Side-chain substitutions in a nanobody against dephospho-CoA kinase

The target was dephospho-CoA kinase from Actinomycetota, the enzyme that completes coenzyme A synthesis.

Target sequence: MRQKVASADSRYLAMLIVGLTGGMGVGKSTVAQLLSEKGAKVIDVDALGRQIIEAGGSAVSDVIRRFGPAVASGDGGINRAALAEIVFGDEEQLTALEEISHPAINDLLDQTVEEIQSRDSIVVYDMAVLVESRLGCDTQHPYEVVVVVEAPMSDRLERLKNQRGIAESDALARIELQASDEERRAVAQFIIANGGDLDSLADATIELWDQLELLLESKNS

Starting nanobody: QVQLVETGGGLVQAGGSLRLSCAASGNISSFFAVGWYRQAPGKQRELVAAIYSLGPTKYADSVQGRFTISRDNAKNAVYLQMNSLTPEDTAVYFCNAEKGLFGGPSEDYQYWGQGTQVTVSS

Folding the sequences together gives this model.
């Protein structure tokens, strides 16, 4: 096992940790896949969020204690539909859930990062909610560079319709519940503009990758 | 939406010093790079100094060792300490902040101040 050094001396753990985010329908998953193909270690933070409440998950006991036995599933995890009925549309209950789930996700994120064996790695936290939360921030390995994927609203709506079957009015309503483009730009060092053409998106991702490698190199100098 | 305001310019004798300040309305830690450019009459705008989000700095060869860029995230400001000034340093100095934009035209993701005049008399 590679010996880990806490944040006080990073010369032995030369990683660049990137937060990748974007609104619904911007093509963030395509950028994440392209970065993975370049050699990034991509961690799907949404998948970690599901893992903590599946059978054996680290947050199961705390969620049951807070929300009651009706949210327990027979398989030892959390009944997501039951939990959703409690928290959906109720800001106080959603906040209570997030106070349990976000630290658990961050702990699992830290464990995942600490298992990475490669030196000089670019690690990507693939996060649907970055601006809206402390995910990937309140950790031993916080992201240090924010990349935002943007796309024109018309392209986003078409992708949501074609790929997920979401009607335009429902897509707009969901988009308005997320952070705005302006709020994401306020925290982003880098922006990938996705105009809808895959070859152009791949070229933009290569340019981003080159900059991330330069930042990693400068960190190791 | 981001506004940058330069202060600290003026007239100074050769060999003297000035300190330029750039106050930002937005969070400067969220930019890929923040820095200073200058433009002398009849010349193209050129980079003077930059500080990148992770801390590294870059200087034009002509100012290396004489100028120092620094950043104060708490005050949301960037500074340029200019020492050993010569008449060749006479220019309008502009604060710049940029996002690293890929896949589109970049002009809307760079932010410029109005500029501050530095005049170095012989």
């Amino acid at each position: 096992m590679r010996q880990k050094v806490a944040s006080a001396d990073s010369r032995y753990l030369a990683m660049l940790i990137v937060g990748l985010t974007g609104g619904m329908g911007v093509g963030k998953s395509t950028v994440a896949q392209l970065l993975s193909e370049k050699g990034a270690k991509v961690i799907d933070v949404d998948a970690l969020g599901r893992q903590i409440i599946e059978a054996g998950g680290s947050a199961v006991s705390d969620v049951i204690r807070r929300f009651g036995p009706a949210v327990a599933s027979g398989d030892g995890g959390i009944n997501r539909a039951a939990l959703a009925e409690i928290v959906f549309g109720d800001e106080e209950q959603l906040t209570a859930l997030e106070e349990i789930s976000h630290p658990a996700i961050n702990d699992l994120l830290d464990q995942t990062v600490e298992e990475i064996q490669s030196r000089d790695s670019i690690v990507v936290y693939d996060m649907a909610v970055l601006v809206e939360s402390r995910l990937g921030c309140d950790t031993q390995h916080p992201y240090e560079v924010v990349v935002v994927v943007e796309a024109p609203m018309s392209d986003r709506l078409e992708r949501l319709k074609n790929q997920r079957g979401i009607a335009e009015s429902d897509a707009l309503a969901r988009i308005e519940l997320q952070a705005s483009d302006e709020e994401r730009r306020a925290v982003a060092q880098f922006i990938i503009a996705n105009g809808g053409d895959l070859d152009s998106l791949a070229d933009a991702t290569i340019e981003l990758w080159d900059q991330l490698e330069l930042l990693l190199e400068s960190k190791n100098s | 939406q981001v506004q940058l305001v330069e202060t600290g310019g003026g007239l100074v004798q050769a060999g003297g010093s000035l300190r330029l300040s750039c106050a930002a309305s937005g969070n400067i830690s969220s930019f890929f790079a923040v820095g200073w450019y200058r433009q002398a009459p009849g010349k193209q705008r050129e980079l003077v100094a930059a500080i990148y989000s992770l801390g590294p700095t870059k200087y034009a060869d002509s100012v290396q060792g004489r100028f120092t860029i620094s950043r104060d995230n708490a005050k949301n400001a960037v500074y340029l300490q200019m020492n050993s000034l010569t008449p060749e340093d006479t220019a309008v100095y502009f604060c710049n902040a940029e996002k690293g934009l890929f896949g589109g035209p970049s002009e809307d993701y760079q932010y410029w101040g109005q500029g501050t005049q530095v005049t170095v008399s012989s």

The site centred on a target strand, F190 to A193, and the preceding loop residues A188 and Q189. Around it lay R185 to V187 in one helix, A204 to K219 along another, and the strand residues V145 and E150. Numbering is sequential along each chain and follows no antibody scheme. All structures and binding effects were computed, not measured. Each design was made from, and compared with, the best so far, called the working design.

1. G104R replaced a CDR3 glycine that only grazed target A193. Predicted binding was weaker, and the substitution was dropped. The model could not place this nanobody reliably, so any explanation is tentative, but the loop may have needed glycine's flexibility or lacked room for arginine.

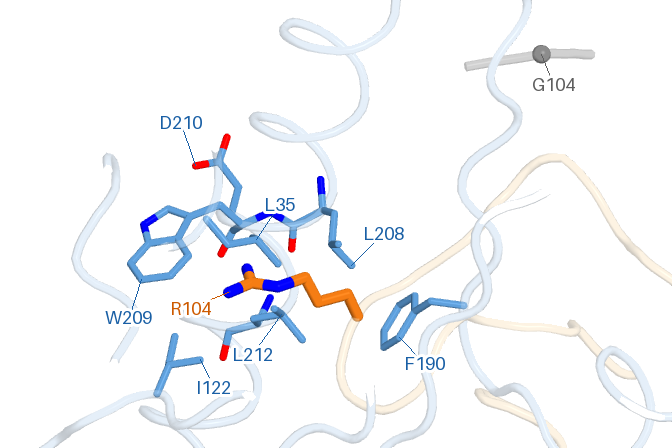
G104R laid onto the earlier pose near target F190, L208 and W209, with the old side chain gray, the new one orange and target residues blue. Only one of the repeated predictions is pictured each time, with dashes for its possible hydrogen bonds; the discussion ignores those that don't recur across predictions.

2. L101V shortened a CDR3 leucine that rested against target I191. The result was a predicted gain, and it became the working design. Valine still touched I191, although binder K99 no longer did. Side chains branched at the beta carbon favor an extended backbone, so valine may have steadied this segment alongside the target strand.

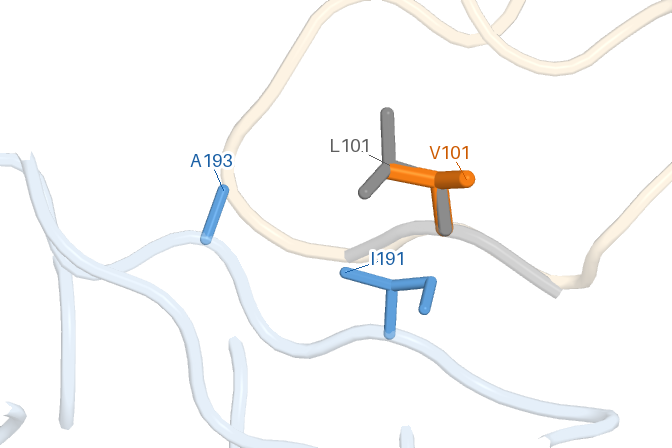
L101V with target I191 and A193.

3. S30Y and S53V were made together. In CDR1, S30 had hydrogen-bonded to the backbone of target A186 and touched V187; in CDR2, S53 had only brushed target Q189. Predicted binding was much stronger, and both were carried forward. Y30 gave up the hydrogen bond but lay against target A186 and V187, while V53 reached V145, Q189 and L215. Covering more nonpolar surface probably helped, though neither substitution can be credited alone.

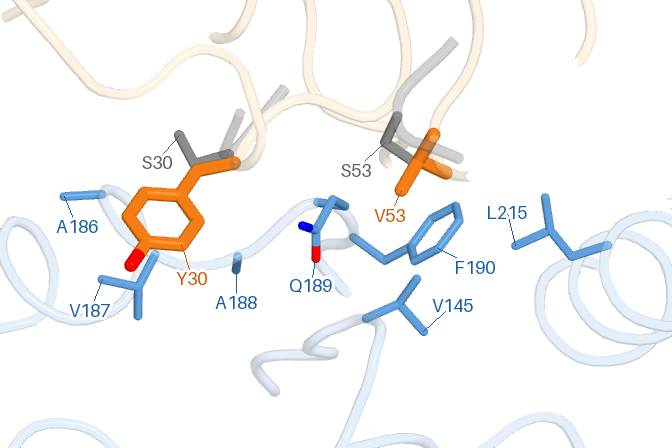
S30Y and S53V with target V145, A186, V187, Q189 and L215.

4. G100A added a methyl group in CDR3, where glycine formed backbone hydrogen bonds with target Q189 and I191. This design was more likely to bind, by the model, and became the working design. Alanine preserved those bonds and also touched target F190. It probably filled a small space beside the ring while restricting the backbone.

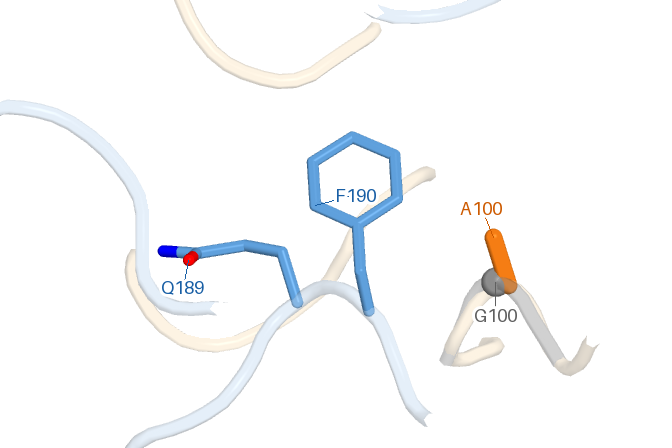
G100A with target Q189 and F190.

5. F31Y added a hydroxyl to a CDR1 ring that had little contact with target Q189. Predicted binding was essentially unchanged, so F31 stayed. Tyrosine was just as peripheral, which may explain the indifference. Binder K99 regained its contact with target I191, without evident benefit.

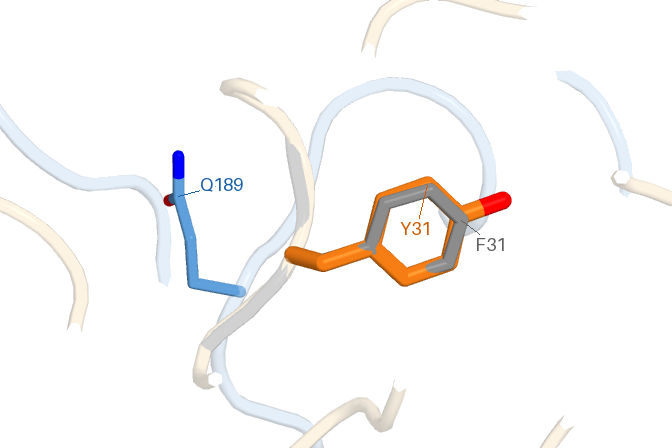
F31Y with target Q189.

6. Y109F removed the hydroxyl from a CDR3 tyrosine that hydrogen-bonded to target E150 and leaned against R185 and I191. The model found no clear difference, and Y109 was retained. Phenylalanine lost the bond but kept both ring contacts. The bond apparently added little, perhaps because water competes for such polar groups.

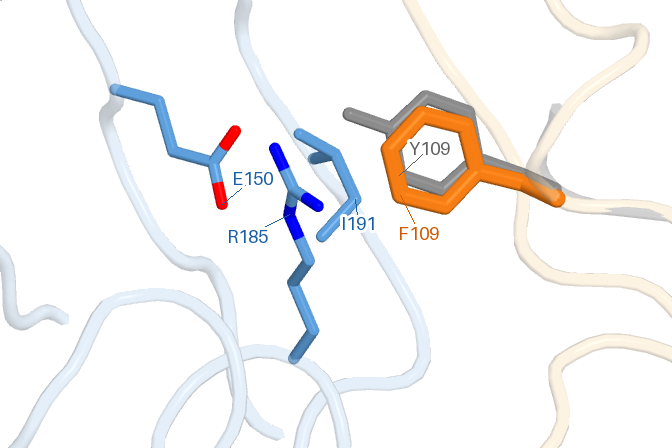
Y109F with target E150, R185 and I191.

7. L54Q put a polar amide in CDR2, where leucine had nestled against target V145 and K219. It was predicted to weaken binding and was set aside. Glutamine made only glancing contact with target L16, E144, V145, L215 and K219. It was probably a poor match for the nonpolar surface offered by V145 and the hydrocarbon stem of K219.

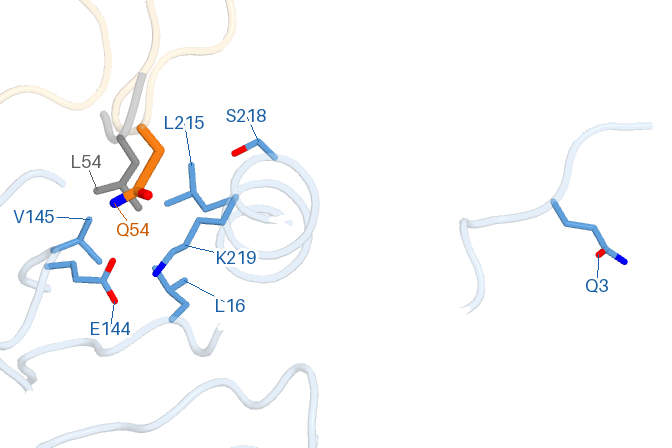
L54Q with target L16, E144, V145, L215 and K219.

8. L54Y exchanged the same leucine, beside target V145 and K219, for an aromatic residue. This design was expected to be a weaker binder, so L54 remained. Tyrosine met target L214 and L215 instead, and its backbone hydrogen-bonded to S218. However, binder V53 lost target V145 and Q189, and binder F32 also lost Q189. With design 7, this suggested a need for both nonpolar character and moderate size.

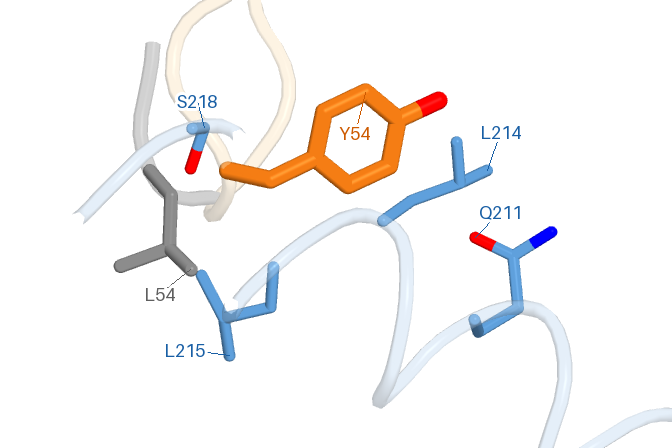
L54Y with target L214, L215 and S218, the old binder laid onto the new pose.

9. S29A and A100W were combined. The backbone of CDR1 residue S29 had hydrogen-bonded to target Q189, while A100 had paired with the backbone of Q189 and I191 and touched F190. The pair gave a predicted loss, and neither was kept. All those interactions survived, and tryptophan additionally reached target Q211, so the contacts did not explain the loss. Either substitution could have been responsible.

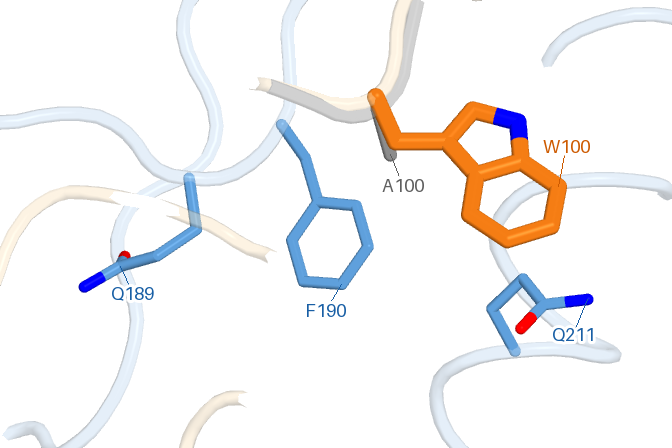
A100W with target Q189, F190 and Q211.

10. V101I lengthened the CDR3 valine lying against target I191. Predicted binding stayed about level, and the working design kept valine. Isoleucine touched the same residue. Because it too is beta-branched, the result fitted the idea that branching mattered more than length here.

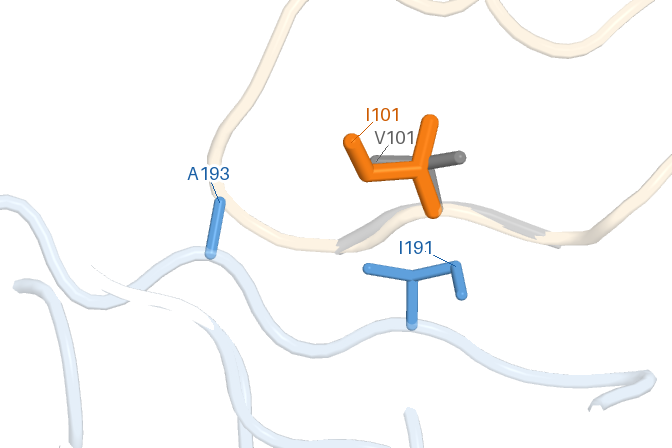
V101I with target I191 and A193.

11. S29L enlarged the CDR1 serine whose backbone bonded to target Q189. The design was far less likely to bind, by the model, and was discarded. The nanobody shifted, leaving L29 without a lasting target contact. Binder Y30 came away from target A186 and V187, and binder F32 from Q189. Since alanine had preserved the backbone bond in design 9, leucine's bulk may have disturbed the loop.

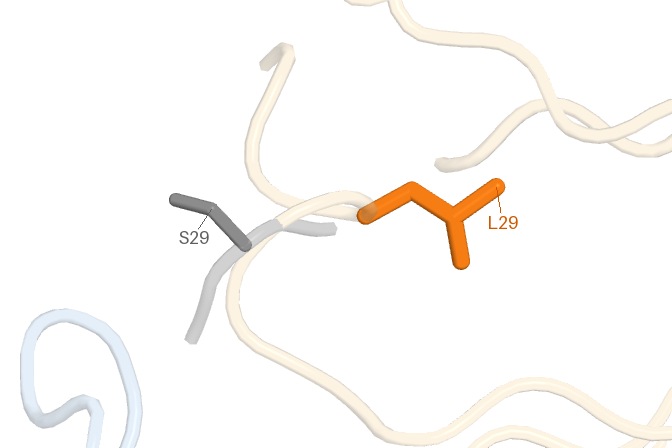
S29L, with the old binder laid onto the new pose and no target residue close enough to draw.

12. F32W widened a CDR1 ring that contacted target Q189, F190 and Q211. The predicted effect was negligible, so F32 stayed. Tryptophan kept Q189 and F190 but lost Q211, while binder V53 gained a contact with target F190. Either ring seemed able to cover this patch.

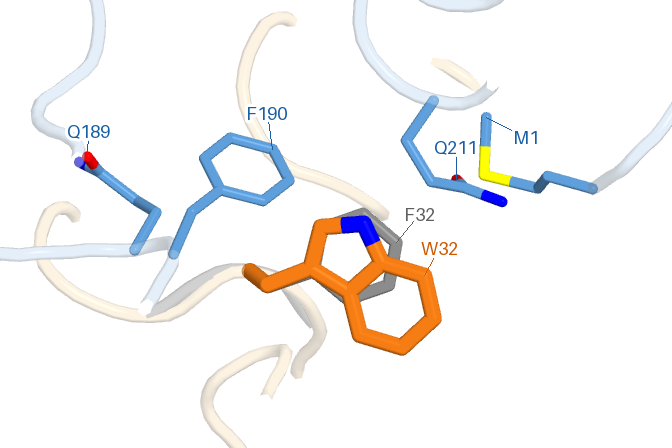
F32W with target Q189, F190 and Q211.

13. S29N and V53D altered the serine bonded to target Q189 and the valine set against target V145, Q189 and L215. Together they were predicted to weaken binding greatly, and both were dropped. Neither new residue held a consistent contact. Binder Y30 lost target A186, and binder F32 lost Q189 and F190. Aspartate's charge would be costly to bury on a nonpolar patch, and asparagine may have disturbed CDR1 as leucine had, but the effects were not separated.

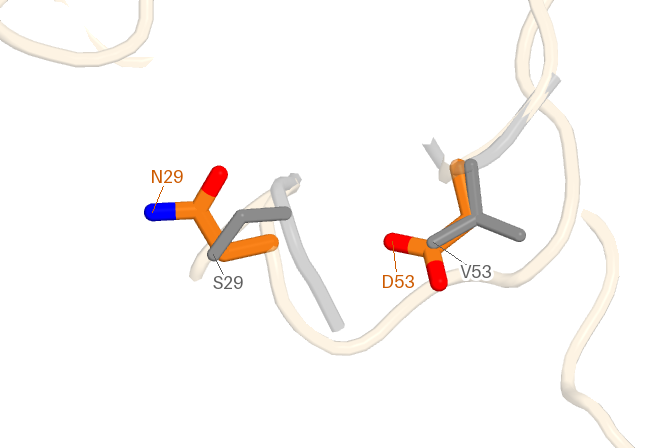
V53D and S29N, with the old binder laid onto the new pose and no target residue close enough to draw.

14. G103V replaced a CDR3 glycine that skimmed target A193 and A204. A large predicted loss followed, and glycine was retained. Valine touched target I192, A204, E207 and L208 and formed a backbone hydrogen bond with I191, but the nanobody moved. Binder S29 and A100 both lost their hydrogen bonds to target Q189. The new contacts apparently came at the expense of the original alignment along the strand.

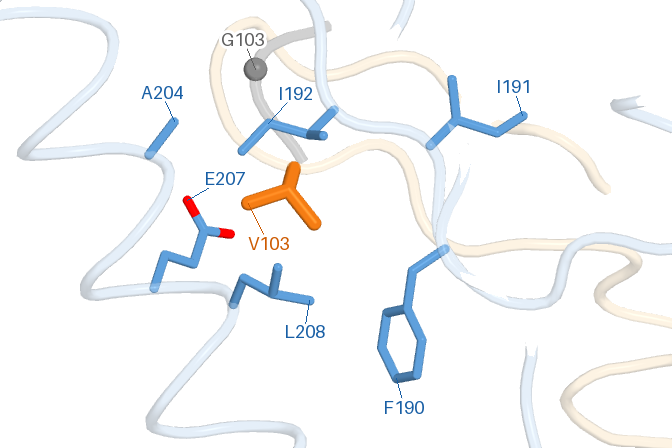
G103V with target I191, I192, A204, E207 and L208, the old binder laid onto the new pose.

15. G103P placed proline at that same position near target A193 and A204. Predicted binding was much the same, leaving the working design unchanged. Proline only brushed target A193, A204 and E207. Glycine was therefore not essential, and proline may have suited a bend that valine, with its preference for extended backbones, did not.

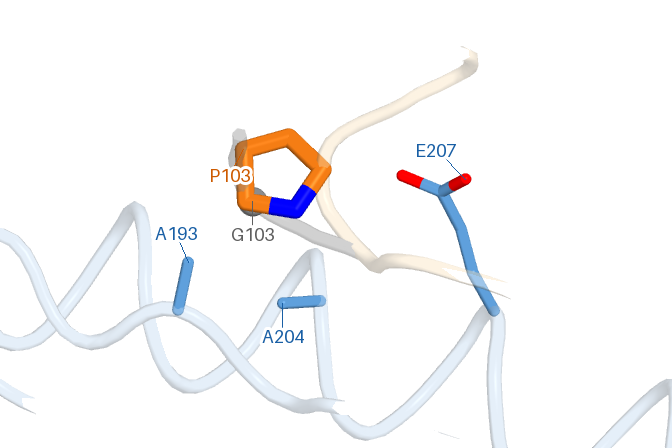
G103P with target A193, A204 and E207.

The best overall was design 4, carrying S30Y, S53V, G100A and L101V. It was expected to be a much stronger binder than the starting nanobody, and its interface was modelled with confidence.

Final nanobody: QVQLVETGGGLVQAGGSLRLSCAASGNISYFFAVGWYRQAPGKQRELVAAIYVLGPTKYADSVQGRFTISRDNAKNAVYLQMNSLTPEDTAVYFCNAEKAVFGGPSEDYQYWGQGTQVTVSS

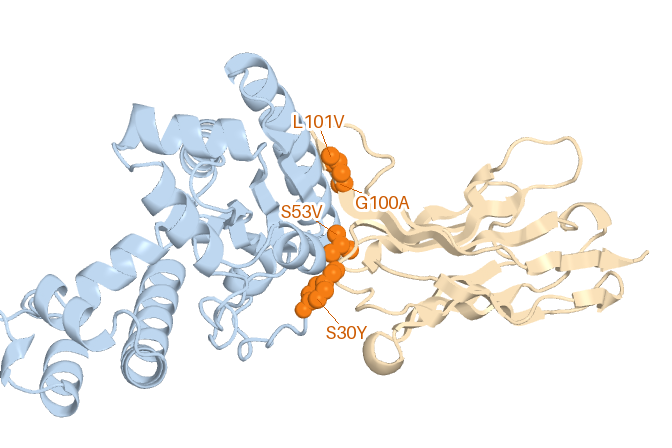
The final complex, with the target pale blue, the binder pale orange and side chains that differ from the start as orange spheres.

For this target, the predictions favored a CDR3 paired backbone to backbone with target Q189, I191 and A193, with alanine at binder position 100 and valine or isoleucine at 101. Binder F102 lay against target F190 and the adjacent helix, and binder K99 bonded to the backbone of target R185 and A188, although neither was varied. Around this core, the model preferred binder Y30 and V53 as a pair, leucine at 54 and serine at 29, and accepted either aromatic ring tried at 31, 32 and 109. It disfavored leucine at 29, glutamine or tyrosine at 54, valine at 103 and, less certainly, arginine at 104, as well as the pairs S29A with A100W and S29N with V53D. Overall, the predictions favored added nonpolar contact that left the strand pairing and the neighboring loops in place.